# A minibinder against a Nitrospirota nucleotidyltransferase domain

An aspartate on a strand of the target, two residues from an arginine, marks this site on a nucleotidyltransferase domain-containing protein from a Nitrospirota bacterium. An acid-rich helix and an N-terminal loop lie nearby. All structures and outcomes here come from a prediction model, and real binding may differ.

Target sequence: MKDAGGILPCLEDKEYATMAHVYDLPKEERERFIATLAARLEQRREVAFAYVYGSFVEGAPFRDLDLGIYLTGVGEDRMTEYAIDLALELERTAGFPVDVRVLNGAPLSFLCNVFRGEIVVSRDDDLRVREVEDAVRHHLDTEPLVRRSLRELAEA

Starting binder, 90 residues: SVEEEIEKLLERLEERLKKGAEELKKAKKKGKLTEEIIEEVYEKMYKVARHYAREIKRLAEESGFDYSEYDKRLKEIIRKVEKIYRELKR

Folding the sequences together gives this model.
């Protein structure tokens, strides 16, 4: 069910969708940028941990760098604007778009996808590990096919 | 003028986000709203808002205008829609 009675079309911008550029960077440049990103995020005490995920870390061509951030000390009603401000700041340095997603309260399937990525900063390892375990545990409880697949891998 | 372009971008953003929020409210009254749809709409809202913020900032900076006033208005728009989004999840 991809269409909520026309809601998604009214939020789409044809100009935005047709202007997306595809980037491709060598492994060394990606690693250098991740190190730069880590240094920048270390200055932000409210970022408890962050992951880079998606095509950027997979080495594939990409339209933007996907960055997931977990925030502490930021009100729920301020997290979206925080993410937008950070994205705009980071893309000035990057020279390509940066998509910053808030991990606090995000859907479980999304979190599991993010956590397969690479850690950029982890100010609170205990919190991060708990969040990863909670997402994976809940996902396994609601996805019997995933649980079966993990048993099969464990027996191989 | 650049000021007129920025004003139009802010107005268009607000109209699009409000219209999306109104359609979500209608879908909820009809019993057709799911959590998956709400999260998908939130993701689109974020991307639209980021795109408009990028364009407004670019125009303001290229023209020597102070972005901070437009930033406030953009954030007010985002907060209104985020509040609706949270209310729909309850």
């Amino acid at each position: 069910m991809k269409d909520a009675g026309g809601i998604l079309p009214c939020l789409e911008d044809k100009e935005y969708a047709t202007m997306a550029h595809v980037y491709d960077l060598p492994k060394e440049e990606r690693e250098r940028f991740i190190a730069t990103l880590a240094a920048r995020l270390e200055q932000r005490r409210e970022v408890a941990f962050a992951y880079v995920y998606g095509s950027f870390v997979e080495g594939a061509p990409f339209r933007d760098l996907d960055l997931g951030i977990y925030l502490t000390g930021v009100g729920e009603d301020r997290m979206t604007e925080y993410a937008i401000d950070l994205a705009l700041e980071l893309e000035r340095t990057a020279g390509f778009p940066v998509d910053v997603r808030v991990l606090n309260g995000a859907p479980l399937s999304f979190l599991c996808n993010v956590f397969r990525g690479e850690i950029v900063v982890s100010r609170d390892d205990d919190l991060r590990v708990r969040e990863v375990e909670d997402a994976v545990r809940h996902h396994l409880d609601t996805e019997p096919l995933v649980r079966r697949s993990l048993r099969e891998l464990a027996e191989a | 003028s650049v000021e007129e372009e920025i004003e139009k971008l802010l107005e268009r953003l607000e109209e699009r986000l409000k219209k999306g929020a109104e359609e979500l409210k209608k879908a909820k009254k009809k019993g057709k709203l799911t959590e998956e749809i709400i999260e998908e709409v939130y993701e689109k809202m974020y991307k639209v808002a980021r795109h408009y913020a990028r364009e407004i900032k670019r125009l303001a900076e290229e023209s020597g205008f102070d972005y901070s006033e437009y930033d406030k208005r953009l954030k007010e728009i985002i907060r209104k829609v985020e509040k609706i989004y949270r209310e729909l999840k309850r």

Each candidate mutates the reference, the best design so far. Mutations always refer to the binder.

## Helices 1 and 2 at the target's loop and strand

R16K+H51D changes Arg16, which hydrogen-bonds to the backbone of target Glu12, and His51, which rests on target Tyr16. The predicted verdict on binding: steady. Lys16 keeps the hydrogen bond, while Asp51 only grazes the target, so the histidine contact seems dispensable.

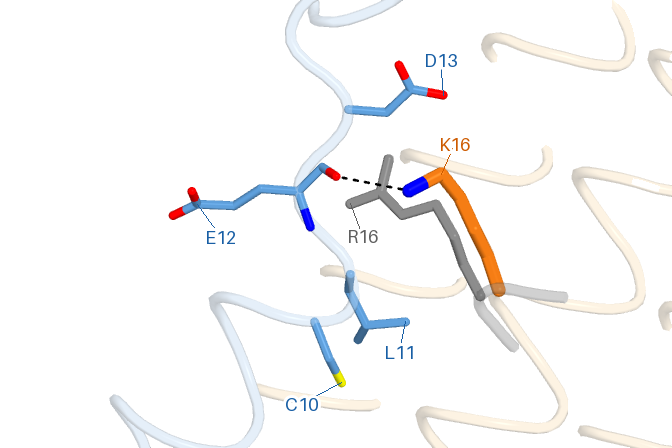
R16K near target Glu12 and Asp13, with the old side chain gray, the new one orange and target residues blue. These views use one predicted model apiece and draw its polar contacts as dashes; the text counts only contacts that most of the models share.

R50Q+A53R alters Arg50, which forms salt bridges with target Asp64 and Asp99 and hydrogen-bonds to the Val98 backbone, and Ala53, which skims target Ile84 and Leu88. In predicted binding, this is a long step backward. Gln50 hardly reaches the strand. Arg53 pairs with target Glu91, but apparently cannot replace a positive charge beside the aspartates.

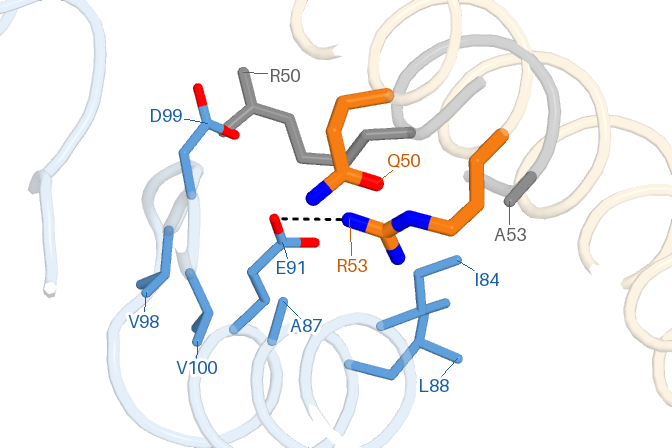
R50Q+A53R with target Leu88, Glu91, Val98 and Asp99.

Y46M+K89M replaces Tyr46, which lies against target Ala83, Ile84 and Arg101 and hydrogen-bonds to the Val100 backbone, and Lys89, which brushes target Gly105. This candidate is expected to bind much more weakly than the reference. Both methionines make only glancing contact. Losing the polar ring at 46 is the likelier cause.

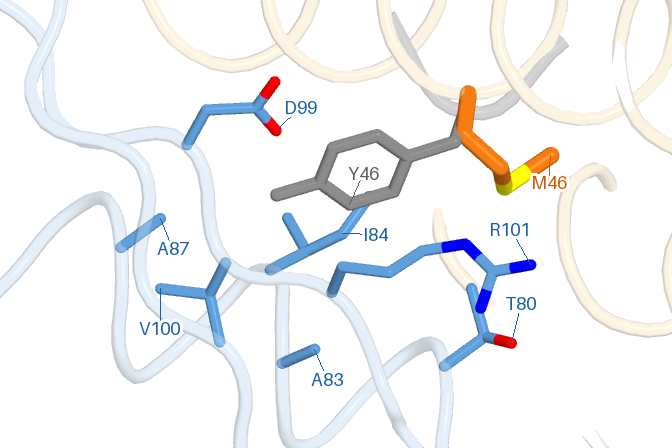
Y46M with target Thr80, Ile84, Val100 and Arg101.

V41I+H51D changes Val41, nestled against target Ile7 and Leu11, along with His51 on target Tyr16. Computed binding holds steady. Ile41 retains the contact with Ile7, and Asp51 sits near target Asp13, with no evident net cost from the like charges.

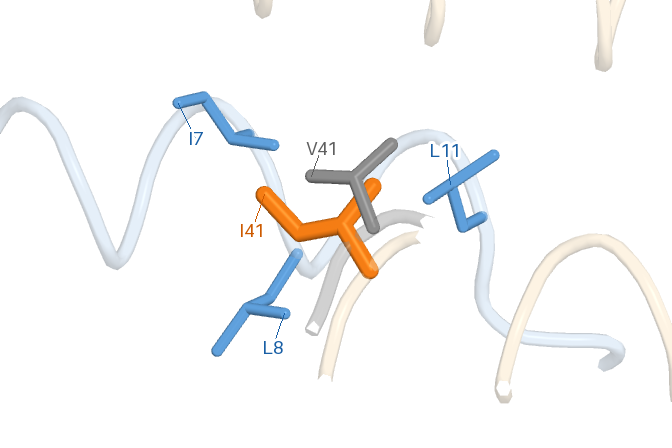
V41I with target Ile7, Leu8 and Leu11.

E23R+R50N mutates Glu23, which touches target Ile7, and Arg50, the partner of the target aspartates. The prediction is a large setback. Arg23 reaches target Gly6 and Cys10, but Asn50 loses the salt bridges, the binder shifts, and its Tyr46 loses the backbone hydrogen bond. A short, neutral residue at 50 probably cannot hold the strand.

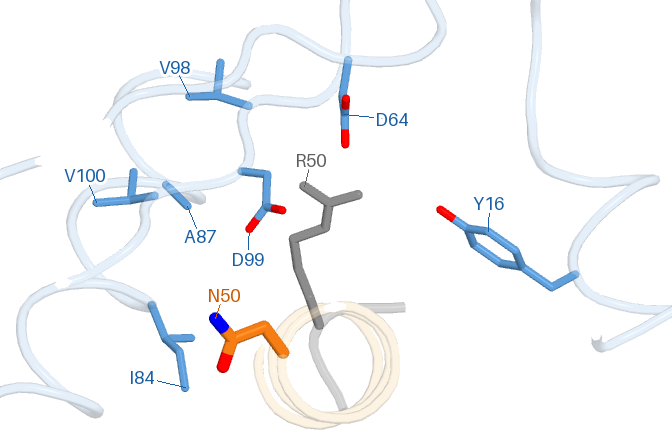
R50N with target Asp64, Val98 and Asp99.

## The acidic helix and the loop edge

K75Y+E82L changes Lys75, which lies on target Glu81 and pairs with Asp85, and Glu82, which contacts target Asp77 and hydrogen-bonds to Thr80. Modelled binding is far weaker than the reference's. The binder moves, Tyr75 offers Asp85 a hydrogen bond instead of a salt bridge, and Leu82 touches only Thr80. Either mutation could be responsible.

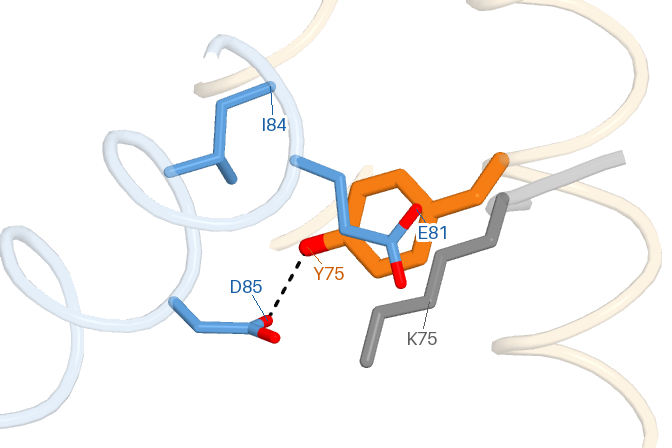
K75Y with target Glu81, Ile84 and Asp85.

R54H+E82Y replaces Arg54, which rests on target Leu88 and pairs with Glu91, and Glu82 beside target Thr80. Predicted binding worsens sharply. His54 keeps Leu88 but loses the salt bridge, while Tyr82 leaves Thr80 and lies on Glu76 and Asp77. Both losses plausibly matter.

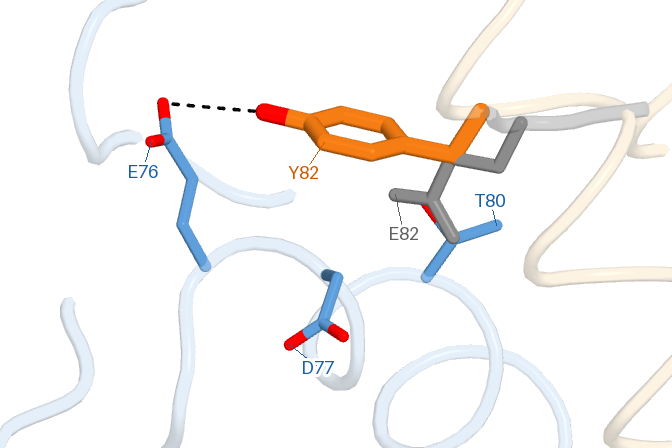
E82Y with target Glu76, Asp77 and Thr80.

R12S+K44D alters Arg12, which has no lasting target contact, and Lys44, which leans on target Leu8 and Leu11. The model gives neither a gain nor a loss. Ser12 stays free, Asp44 scarcely meets Leu11, and the binder shifts, suggesting that this edge is forgiving.

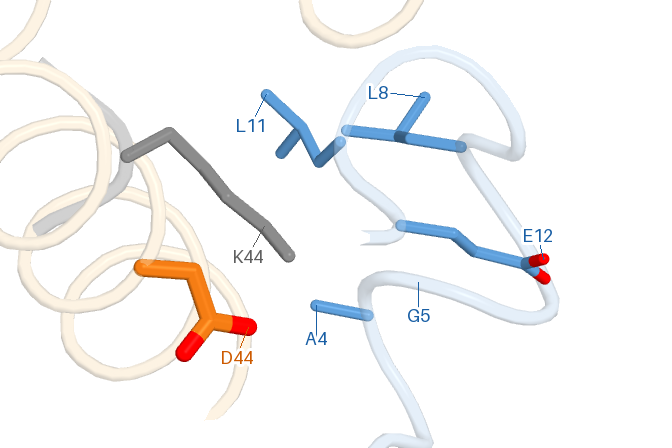
K44D with target Leu8, Leu11 and Glu12.

R54Y+R79L removes Arg54 from target Leu88 and Glu91, and Arg79, which pairs with target Glu81 but also lies against Arg78. Expected binding falls well below the reference's. In a shifted pose, Tyr54 contacts target Glu91, Phe96 and Pro97, and Leu79 contacts Thr80 and Glu81. The new packing apparently cannot repay the lost charge pairing.

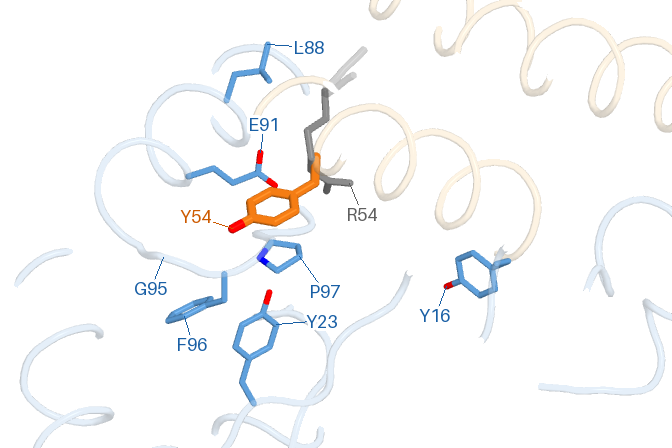
R54Y with target Leu88, Glu91, Phe96 and Pro97.

E82M+R86F changes Glu82, on target Asp77 and Thr80, and Arg86, also on Asp77. The predicted verdict: improved, and this candidate becomes the reference. Met82 retains both neighbors, and Phe86 lies on target Glu76. Removing an acid beside Asp77 may help, but leucine and tyrosine did that too, in candidates with other mutations. Methionine's flexible reach may fit better, though its share cannot be separated from that of Phe86.

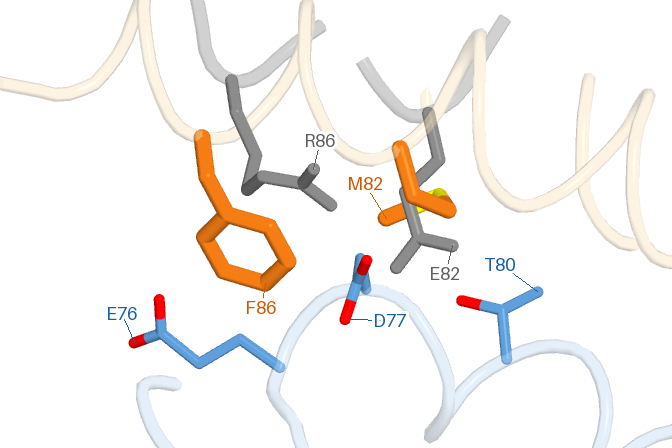
E82M+R86F with target Glu76, Asp77 and Thr80.

## The strand and the N-terminal loop

Y46H+K47L changes Tyr46, on target Ala83, Ile84 and the Val100 backbone, and Lys47, which grazes target Met19 and Asp99. Computed binding is level with the reference, so neither mutation is kept. His46 preserves the backbone hydrogen bond and adds one to Asp99, while Leu47 meets target Leu11. Unlike methionine, histidine seems able to fill tyrosine's polar role.

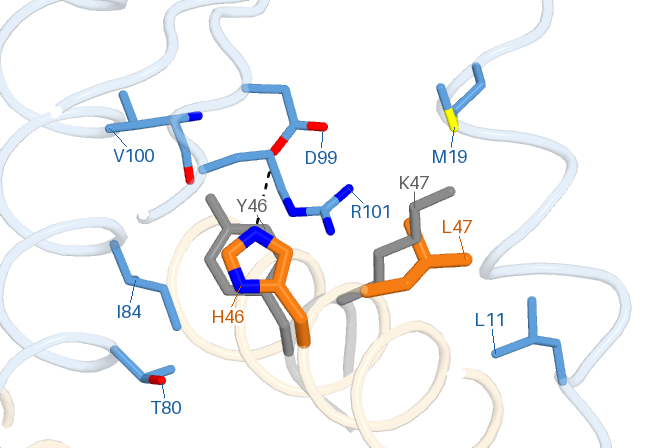
Y46H+K47L with target Leu11, Asp99, Val100 and Arg101.

E35N+K44R alters Glu35, barely in reach of target Pro107, and Lys44, which in this reference rests on target Pro9. The candidate is predicted to bind about as strongly as the reference. Asn35 has no stable partner. Arg44 adds contact with Leu8 and a hydrogen bond to the Pro9 backbone, without apparent benefit.

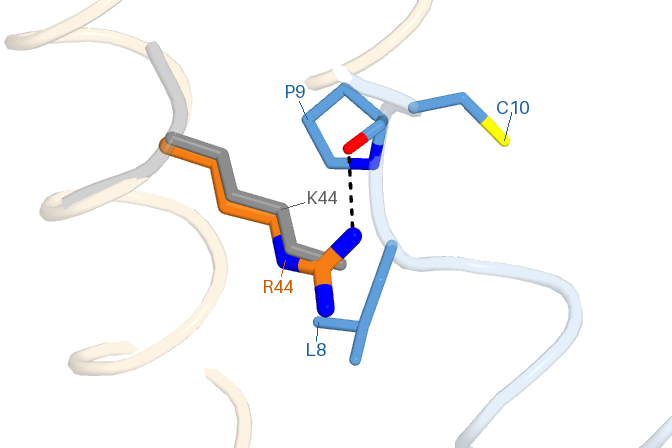
K44R with target Leu8, Pro9 and Cys10.

R12K+E23D changes Arg12, now paired with target Glu12, and Glu23 on target Ile7. Modelled binding stays much the same. Lys12 pairs with target Glu15 instead, and Asp23 lies along Leu8 to Cys10, hydrogen-bonding to the Cys10 backbone. The loop seems to accept interchangeable contacts.

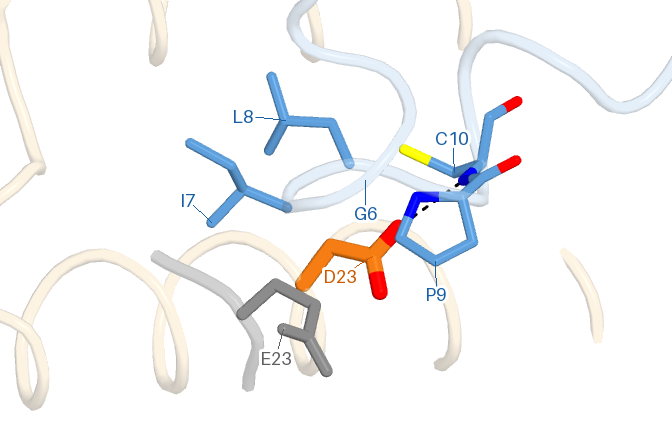
E23D with target Ile7, Leu8, Pro9 and Cys10.

## Charged partners along the helix and strand

H51D+K75L mutates His51, now against target Lys14 and Glu15, and Lys75, paired with target Asp85. This is a large predicted step backward. Asp51 hardly touches the target, and Leu75 keeps Glu81 but loses the salt bridge. Since H51D was tolerated in earlier candidates, K75L is the likelier cause.

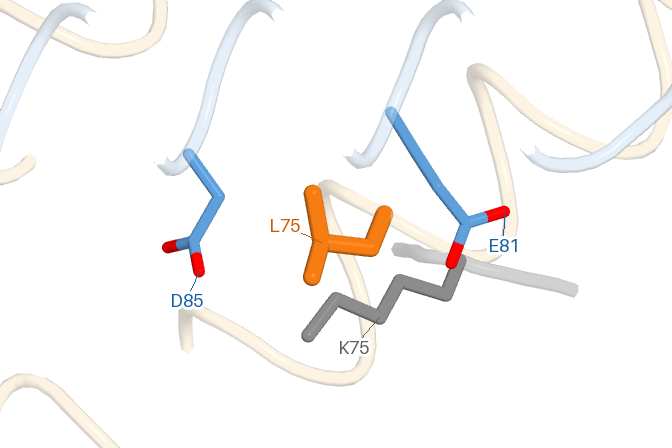
K75L with target Glu81 and Asp85.

R54T+K75Y replaces Arg54 and Lys75, the partners of target Glu91 and Asp85. Binding is expected to be far weaker than the reference's. The model cannot place this candidate reliably, so its contacts are unknown. Removing both positive charges from the acidic helix is a plausible explanation.

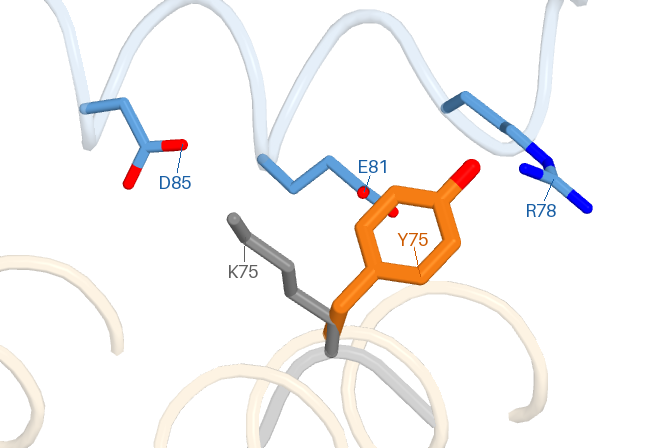
K75Y laid onto the reference pose, with target Arg78, Glu81 and Asp85.

Y46H+D71R changes Tyr46, on target Ala83, Ile84 and Val100, and Asp71, which sits near the like-charged target Asp85. Predicted binding improves, making this the reference. In a shifted pose, His46 hydrogen-bonds to target Asp99 and Arg101, Arg71 pairs with Asp85, and binder Arg50 gains salt bridges to Asp64 and Glu91. Turning repulsion into attraction at 71 probably helps, given that Y46H with K47L brought no gain, but neither mutation is tested alone.

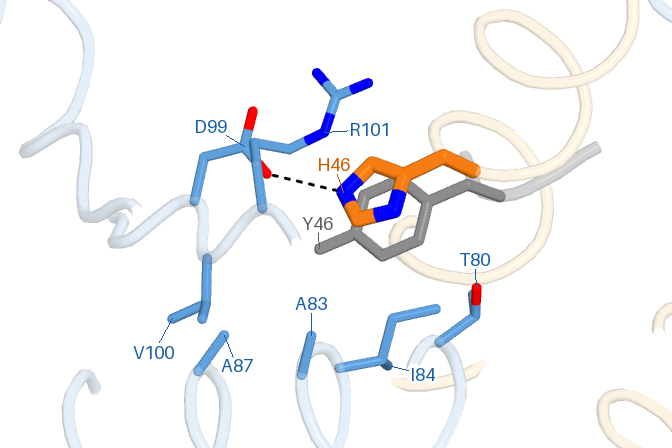
Y46H with target Ile84, Asp99, Val100 and Arg101.

R50E+R54G replaces Arg50, paired with target Asp64, Glu91 and Asp99, and Arg54, on target Leu88 and Glu91. The model indicates a large loss of binding and finds no dependable arrangement. Glu50 would face acids, and Gly54 offers no side chain and may loosen its helix.

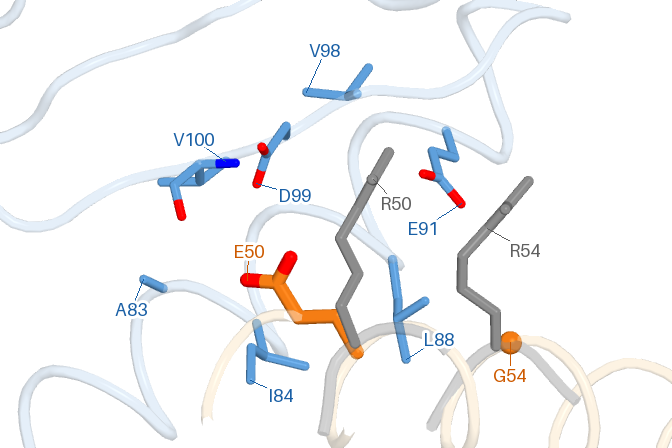
R50E+R54G laid onto the reference pose, with target Leu88, Glu91 and Asp99.

## What the predictions favor

The best design carries Y46H+D71R+E82M+R86F. It is predicted to bind far better than the start, with a confidently modelled interface.

Final sequence: SVEEEIEKLLERLEERLKKGAEELKKAKKKGKLTEEIIEEVYEKMHKVARHYAREIKRLAEESGFDYSEYRKRLKEIIRKVMKIYFELKR

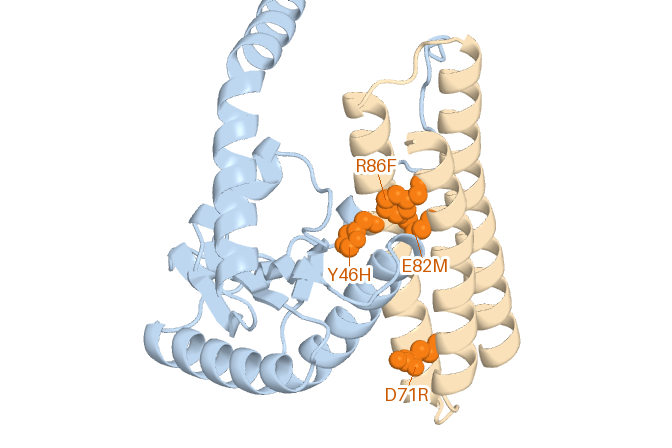
The final complex, with the target pale blue, the binder pale orange and side chains that differ from the start as orange spheres.

Above all, the predictions favor long, positive side chains facing the target's acids: binder Arg50 at Asp64, Glu91 and Asp99, Arg54 at Glu91, and Arg71 and Lys75 at Asp85. Every candidate that removes Arg50, Arg54 or Lys75 fares much worse, although each also carries a second mutation.

Binder position 46 appears to need a hydrogen-bonding ring, histidine or tyrosine, against the target strand. Methionine at 82 with phenylalanine at 86 suits the patch of target Glu76, Asp77 and Thr80. Binder contacts with the target's N-terminal loop tolerate variation but yield no predicted gain.

The models argue against placing acids opposite the target's acids at the heart of the site, and against trading its salt bridges for hydrophobic or aromatic packing.